The binder, an antibody Fv, covers a largely helical surface near the N-terminus of the sulfopyruvate decarboxylase alpha subunit from Actinomycetes, where charged side chains lie among alanines. All structures and outcomes described here are predicted rather than measured, and real binding may differ.

Target sequence: MTDVDTATTRSAAIVDRLRAGGVGLAAYLPDSWLSPLIGEVVADPSILDVRVTREDDAVAIAGGSALMGLRSAVLCQNAGVLLSANVLAAFAHHHELPLVVVAAARGGAEDGFYYQMYKGQVTAGVAAAAGLTVHHVDGPADDWLFEKASEQAWLLRRPVVLLCSRRALLGEPV

Starting design: VH: EVQLVESGGGLVQPGGSLRLSCAASEFTVSDFRMSWVRQAPGKGLEWVSVIFIAGDTNYADSVKGRFTISRDSSKNTLYLQMNSLRAEDTAVYYCARLLGPGIFVYWGQGTLVTVSS VL: DIQMTQPPSPLFASVGDRVTITCRASQSIKNRLAWYQQKPGKAPKLLIYKADTLQSGVPSRFSGSGSETEFTLTISSLQPDDFATYYCQQYNSLLLTFGQGTKVEIK

Numbering is sequential along each chain, not by an antibody scheme. Binder residues are labelled heavy or light, and all others belong to the target.

At the start, heavy Arg33 in CDR-H1 forms salt bridges with target Asp16 and Glu40. In CDR-H2, heavy Phe52, heavy Ile53 and heavy Ala54 gather around Asp16, while heavy Asp56 pairs with Arg19. Each step modifies the template, meaning the best design so far, and is compared with it.

## Step 1: heavy R97H

Heavy R97H yields a binder predicted to grip the target less firmly than the template does. Heavy Arg97 in CDR-H3 only grazes Asp3, and histidine makes no lasting contact. The shorter, mostly neutral side chain may forfeit an attraction to that aspartate.

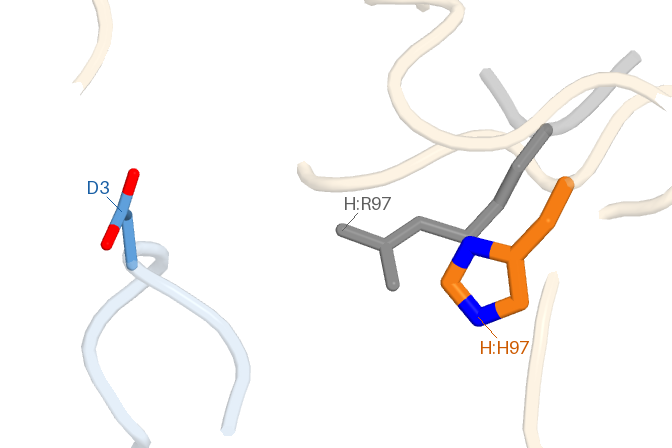
Heavy R97H, with the old side chain in gray, the new one in orange and target Asp3 in blue. In every panel, a dashed line is a polar contact in that particular model; the text goes by what most predictions agree on, which may be fewer bonds.

## Step 2: heavy R33N

Versus the template, the heavy R33N variant is predicted to be a much weaker binder. The arginine lies against Ala12 and bridges Asp16 and Glu40, despite the like charge of nearby Arg19. With asparagine, the binder cannot be placed reliably, probably because a short, neutral amide cannot replace those salt bridges.

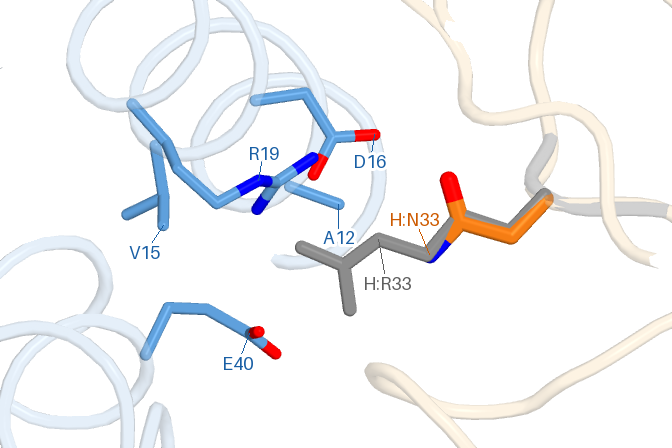
Heavy R33N overlaid on the template pose, with target Ala12, Asp16, Arg19 and Glu40.

## Step 3: heavy R33L + heavy P101L

Owing to heavy R33L + heavy P101L, the modelled complex weakens greatly. The original residues supply the salt bridges to Asp16 and Glu40 and a contact with Ala43, respectively, while the variant has no dependable pose. Leucine cannot pair with acids, although either substitution may contribute.

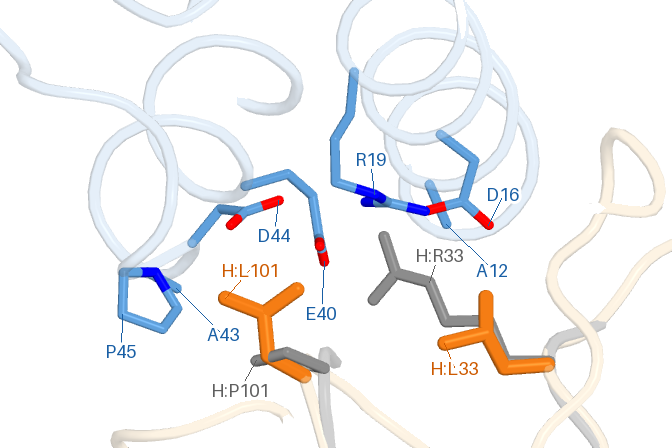
Heavy R33L + heavy P101L overlaid on the template pose, with target Asp16, Glu40 and Ala43.

## Step 4: heavy R33I + heavy F52I

With heavy R33I + heavy F52I, predicted association deteriorates sharply. Both original residues touch Asp16, and heavy Phe52 also rests against Arg19. The variant's placement is uncertain, plausibly because a charge and an aromatic face leave the same patch.

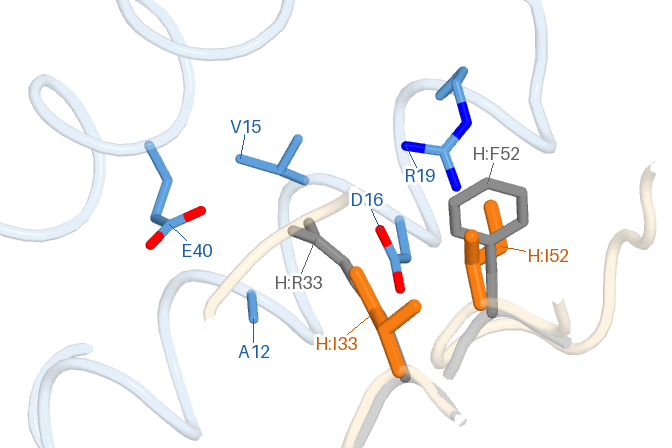
Heavy R33I + heavy F52I overlaid on the template pose, with target Asp16, Arg19 and Glu40.

## Step 5: heavy I53Q + light R32P

Heavy I53Q + light R32P yields a binder expected to hold far less firmly than the template. Heavy Ile53 covers Ala12 and Ala13 and makes a backbone hydrogen bond to Asp16; light Arg32 bonds to the Val42 backbone and touches Pro45. No reliable pose emerges. Polar glutamine may suit the alanines poorly, and proline cannot donate a hydrogen bond, but the effects are not separated.

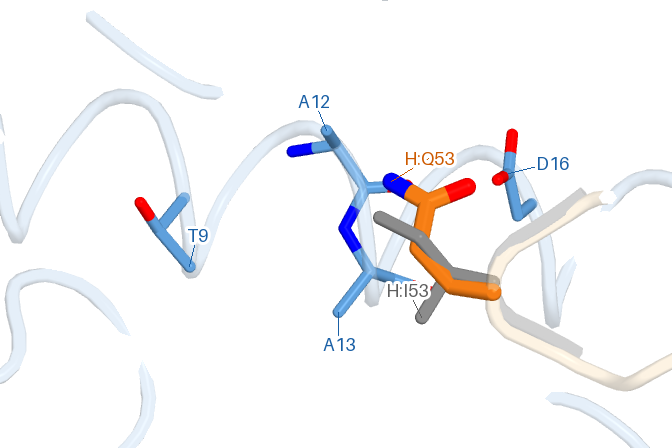
Heavy I53Q overlaid on the template pose, with target Thr9, Ala12, Ala13 and Asp16.

## Step 6: heavy F32Y + heavy F52Y

Versus the template, the heavy F32Y + heavy F52Y variant is predicted to bind about equally well. Like the phenylalanines, heavy Tyr32 brushes Thr9 and heavy Tyr52 lies against Asp16 and Arg19. The added hydroxyls appear tolerated without benefit, and the template is kept.

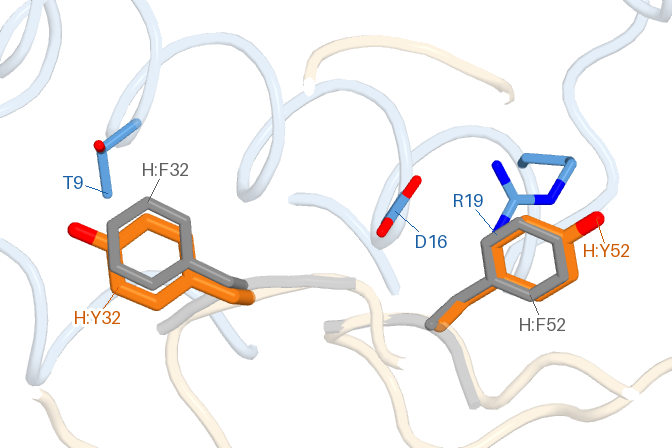
Heavy F32Y + heavy F52Y, with target Thr9, Asp16 and Arg19.

## Step 7: heavy F52V

Owing to heavy F52V, the computed complex weakens severely. Ring contacts with Asp16 and Arg19 give way to an uncertain pose. Valine is probably too small to cover the surface that phenylalanine and tyrosine both reach.

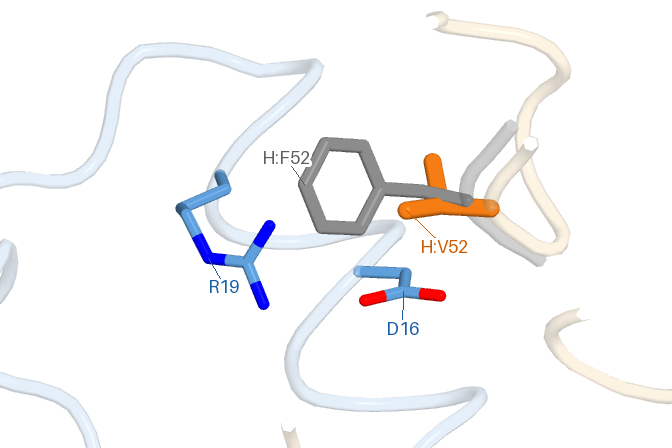
Heavy F52V, with target Asp16 and Arg19.

## Step 8: heavy F32Y + heavy R33I

With heavy F32Y + heavy R33I, modelled association deteriorates markedly. The template grazes Thr9 and bridges Asp16 and Glu40 from these positions, whereas the variant finds no convincing orientation. Because heavy F32Y is tolerated in step 6, losing the arginine is the likelier cause.

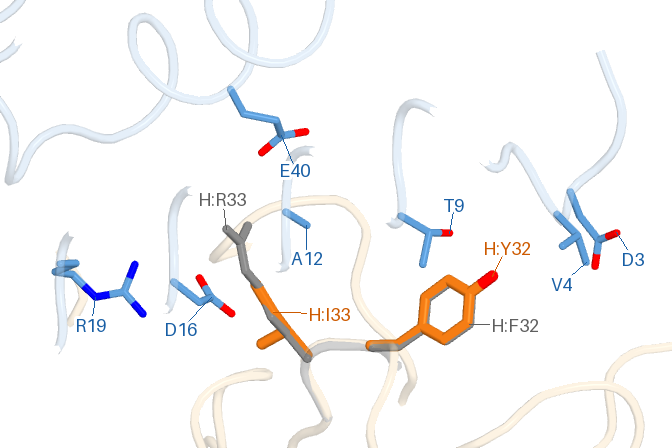
Heavy F32Y + heavy R33I overlaid on the template pose, with target Thr9, Asp16 and Glu40.

## Step 9: heavy R33V + heavy Y106R

Heavy R33V + heavy Y106R yields a far looser predicted grip than the template's. It removes both the arginine bridging Asp16 and Glu40 and the CDR-H3 tyrosine that hydrogen-bonds to Asp3. The pose is unresolved, so whether the new arginine reaches Asp3 is unknown.

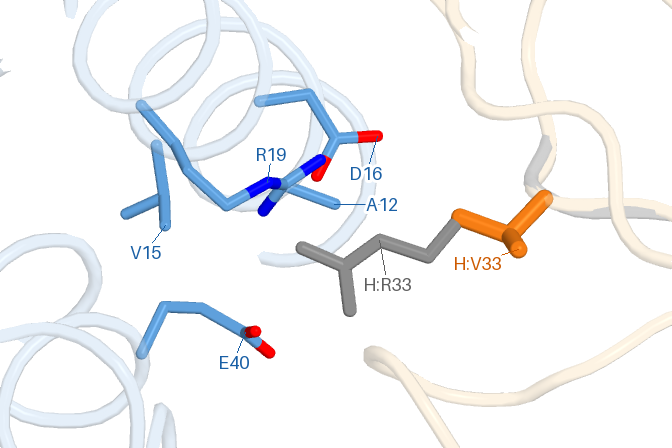
Heavy R33V overlaid on the template pose, with target Ala12, Asp16 and Glu40.

## Step 10: heavy R33K + light R32K

Versus the template, the heavy R33K + light R32K variant is expected to bind much more weakly. Heavy Arg33 engages Asp16 and Glu40, and light Arg32 the Val42 backbone, but the lysines give no trustworthy pose. Charge alone seems insufficient: at least one site may need arginine's broad, hydrogen-bonding guanidinium group.

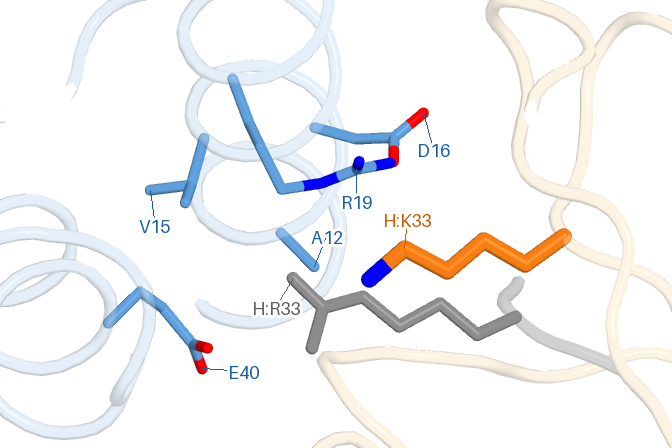
Heavy R33K, with target Ala12, Asp16, Arg19 and Glu40.

## Step 11: heavy R33Y + heavy A54L

Owing to heavy R33Y + heavy A54L, the predicted complex weakens greatly, and its geometry becomes uncertain. Tyrosine cannot reproduce the salt bridges to Asp16 and Glu40. Leucine may also crowd Asp16 and Arg17, which heavy Ala54 already touches, but it is not tested alone.

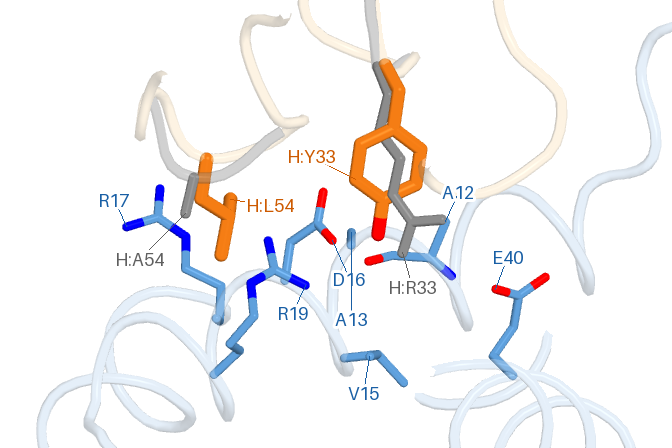
Heavy R33Y + heavy A54L overlaid on the template pose, with target Asp16, Arg17 and Glu40.

## Step 12: heavy F52E

With heavy F52E, computed association deteriorates steeply. The ring against Asp16 and Arg19 is gone, and no clear binding mode remains. Glutamate could in principle pair with Arg19, but lost packing and repulsion from Asp16 probably dominate.

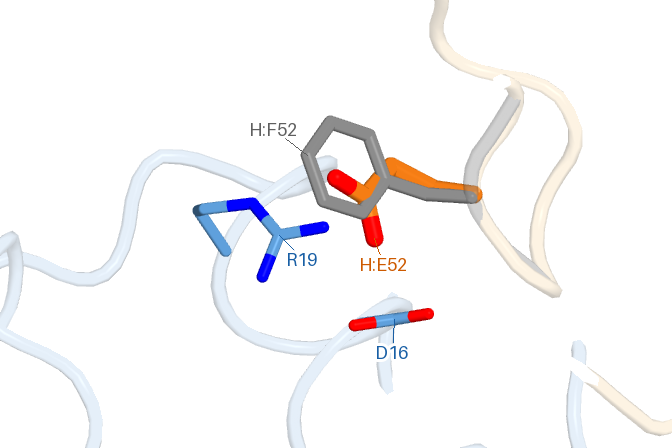
Heavy F52E overlaid on the template pose, with target Asp16 and Arg19.

## Step 13: light K30R

Light K30R yields a binder predicted to grip more firmly than the template. Neither lysine nor arginine at this CDR-L1 position contacts the target consistently, although heavy Phe32 now settles against Val4. Local contacts do not explain the gain. This variant becomes the template.

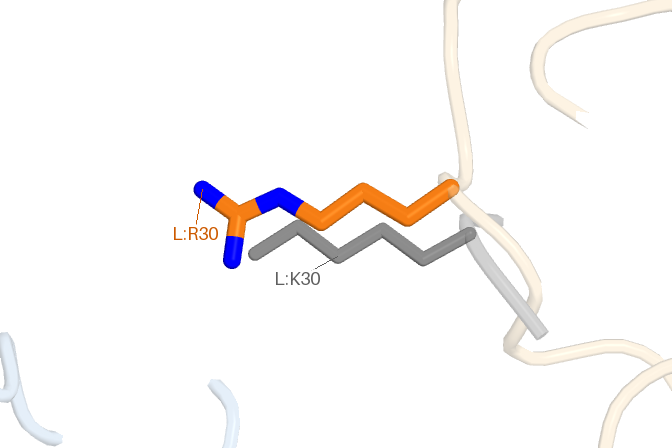
Light K30R, with no target residue close enough to be drawn.

## Step 14: heavy R97T + heavy Y106F

Versus the template, the heavy R97T + heavy Y106F variant is predicted to be a far weaker binder. The current template holds Asp3 through a salt bridge from heavy Arg97 and a hydrogen bond from heavy Tyr106. Threonine makes no stable contact, and phenylalanine touches Met1 instead. Target Pro45 gains light Leu94 as a partner but loses heavy Pro101 and light Arg32. Releasing Asp3 is the likely cost.

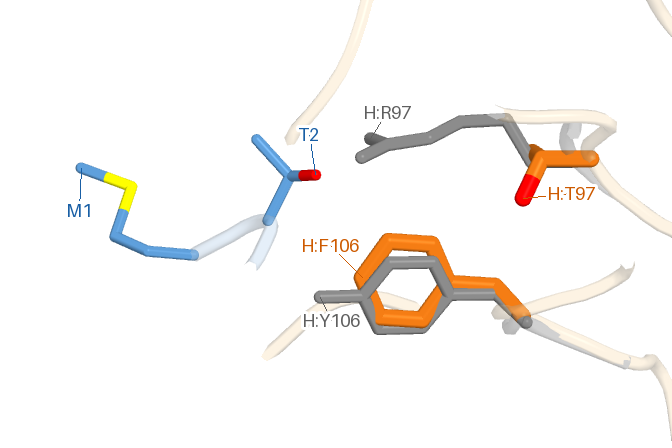
Heavy R97T + heavy Y106F, with the template overlaid on the new pose beside target Met1 and Thr2.

## Step 15: heavy G100Y + light L94P

Owing to heavy G100Y + light L94P, the modelled complex strengthens. Where glycine has no persistent contact, heavy Tyr100 in CDR-H3 lies against Glu40 and Ala43. Light Leu94 in CDR-L3 skims Arg19, Pro45 and Ser46, whereas its replacement has no steady partner. Heavy Pro101 also shifts from Pro45 to Asp44. The added aromatic packing plausibly helps, though neither substitution is isolated. Both enter the template.

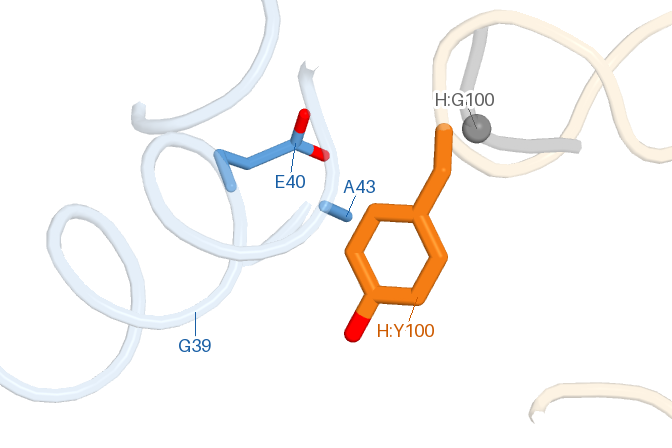
Heavy G100Y, with target Gly39, Glu40 and Ala43.

## Step 16: heavy P101Y

With heavy P101Y, predicted association seems to hold. Tyrosine keeps the proline's contact with Asp44 and adds Pro45, while light Arg32 loses its packing against Pro45. The changes may offset each other, and the template is retained.

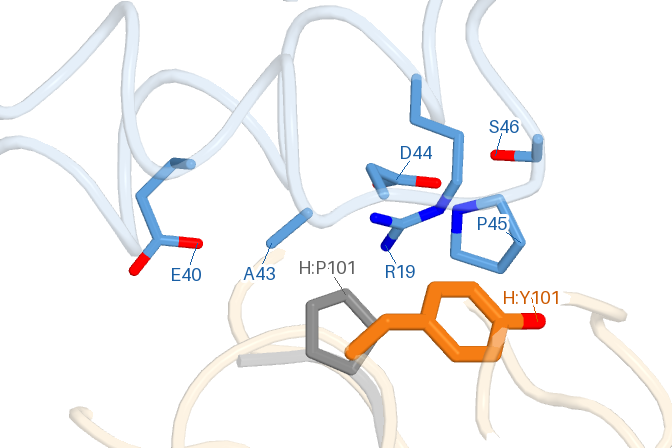
Heavy P101Y, with target Ala43, Asp44, Pro45 and Ser46.

## The resulting design and what the target favors

The best design carries light K30R + heavy G100Y + light L94P. Its interface is confidently modelled, and it is predicted to bind far better than the start.

Final design: VH: EVQLVESGGGLVQPGGSLRLSCAASEFTVSDFRMSWVRQAPGKGLEWVSVIFIAGDTNYADSVKGRFTISRDSSKNTLYLQMNSLRAEDTAVYYCARLLYPGIFVYWGQGTLVTVSS VL: DIQMTQPPSPLFASVGDRVTITCRASQSIRNRLAWYQQKPGKAPKLLIYKADTLQSGVPSRFSGSGSETEFTLTISSLQPDDFATYYCQQYNSPLLTFGQGTKVEIK

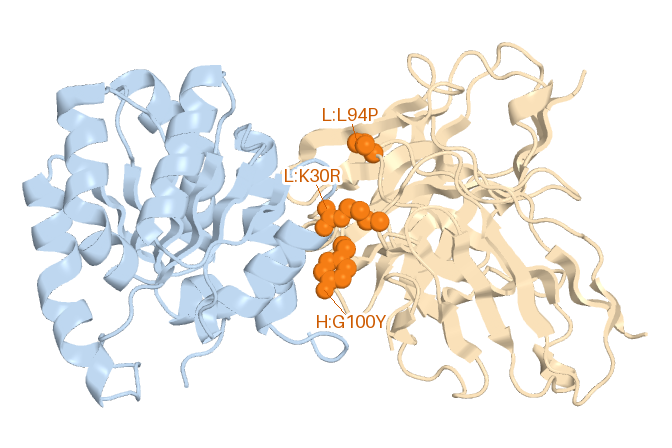
The whole final complex, with the target in pale blue, the binder in pale orange and side chains that differ from the start as orange spheres.

The predictions favor a core built around target Asp16: arginine at heavy 33 to bridge Asp16 and Glu40, and phenylalanine or tyrosine at heavy 52 against Asp16 and Arg19. Nonpolar heavy Ile53, small heavy Ala54 and acidic heavy Asp56 complete this patch, though none is tested alone.

Around that core, they favor heavy Arg97 and heavy Tyr106 as polar partners for Asp3, light Arg32 at the Val42 backbone, and heavy Tyr100 over Glu40 and Ala43, accompanied by light Pro94. Most of this evidence comes from paired substitutions. Arginine is also preferred at light 30, where it forms a salt bridge with Asp49 in the final model.

The predictions argue against small or acidic side chains at heavy 52, against removing the partners of Asp3, and against replacing heavy Arg33, since every variant lacking it fares far worse.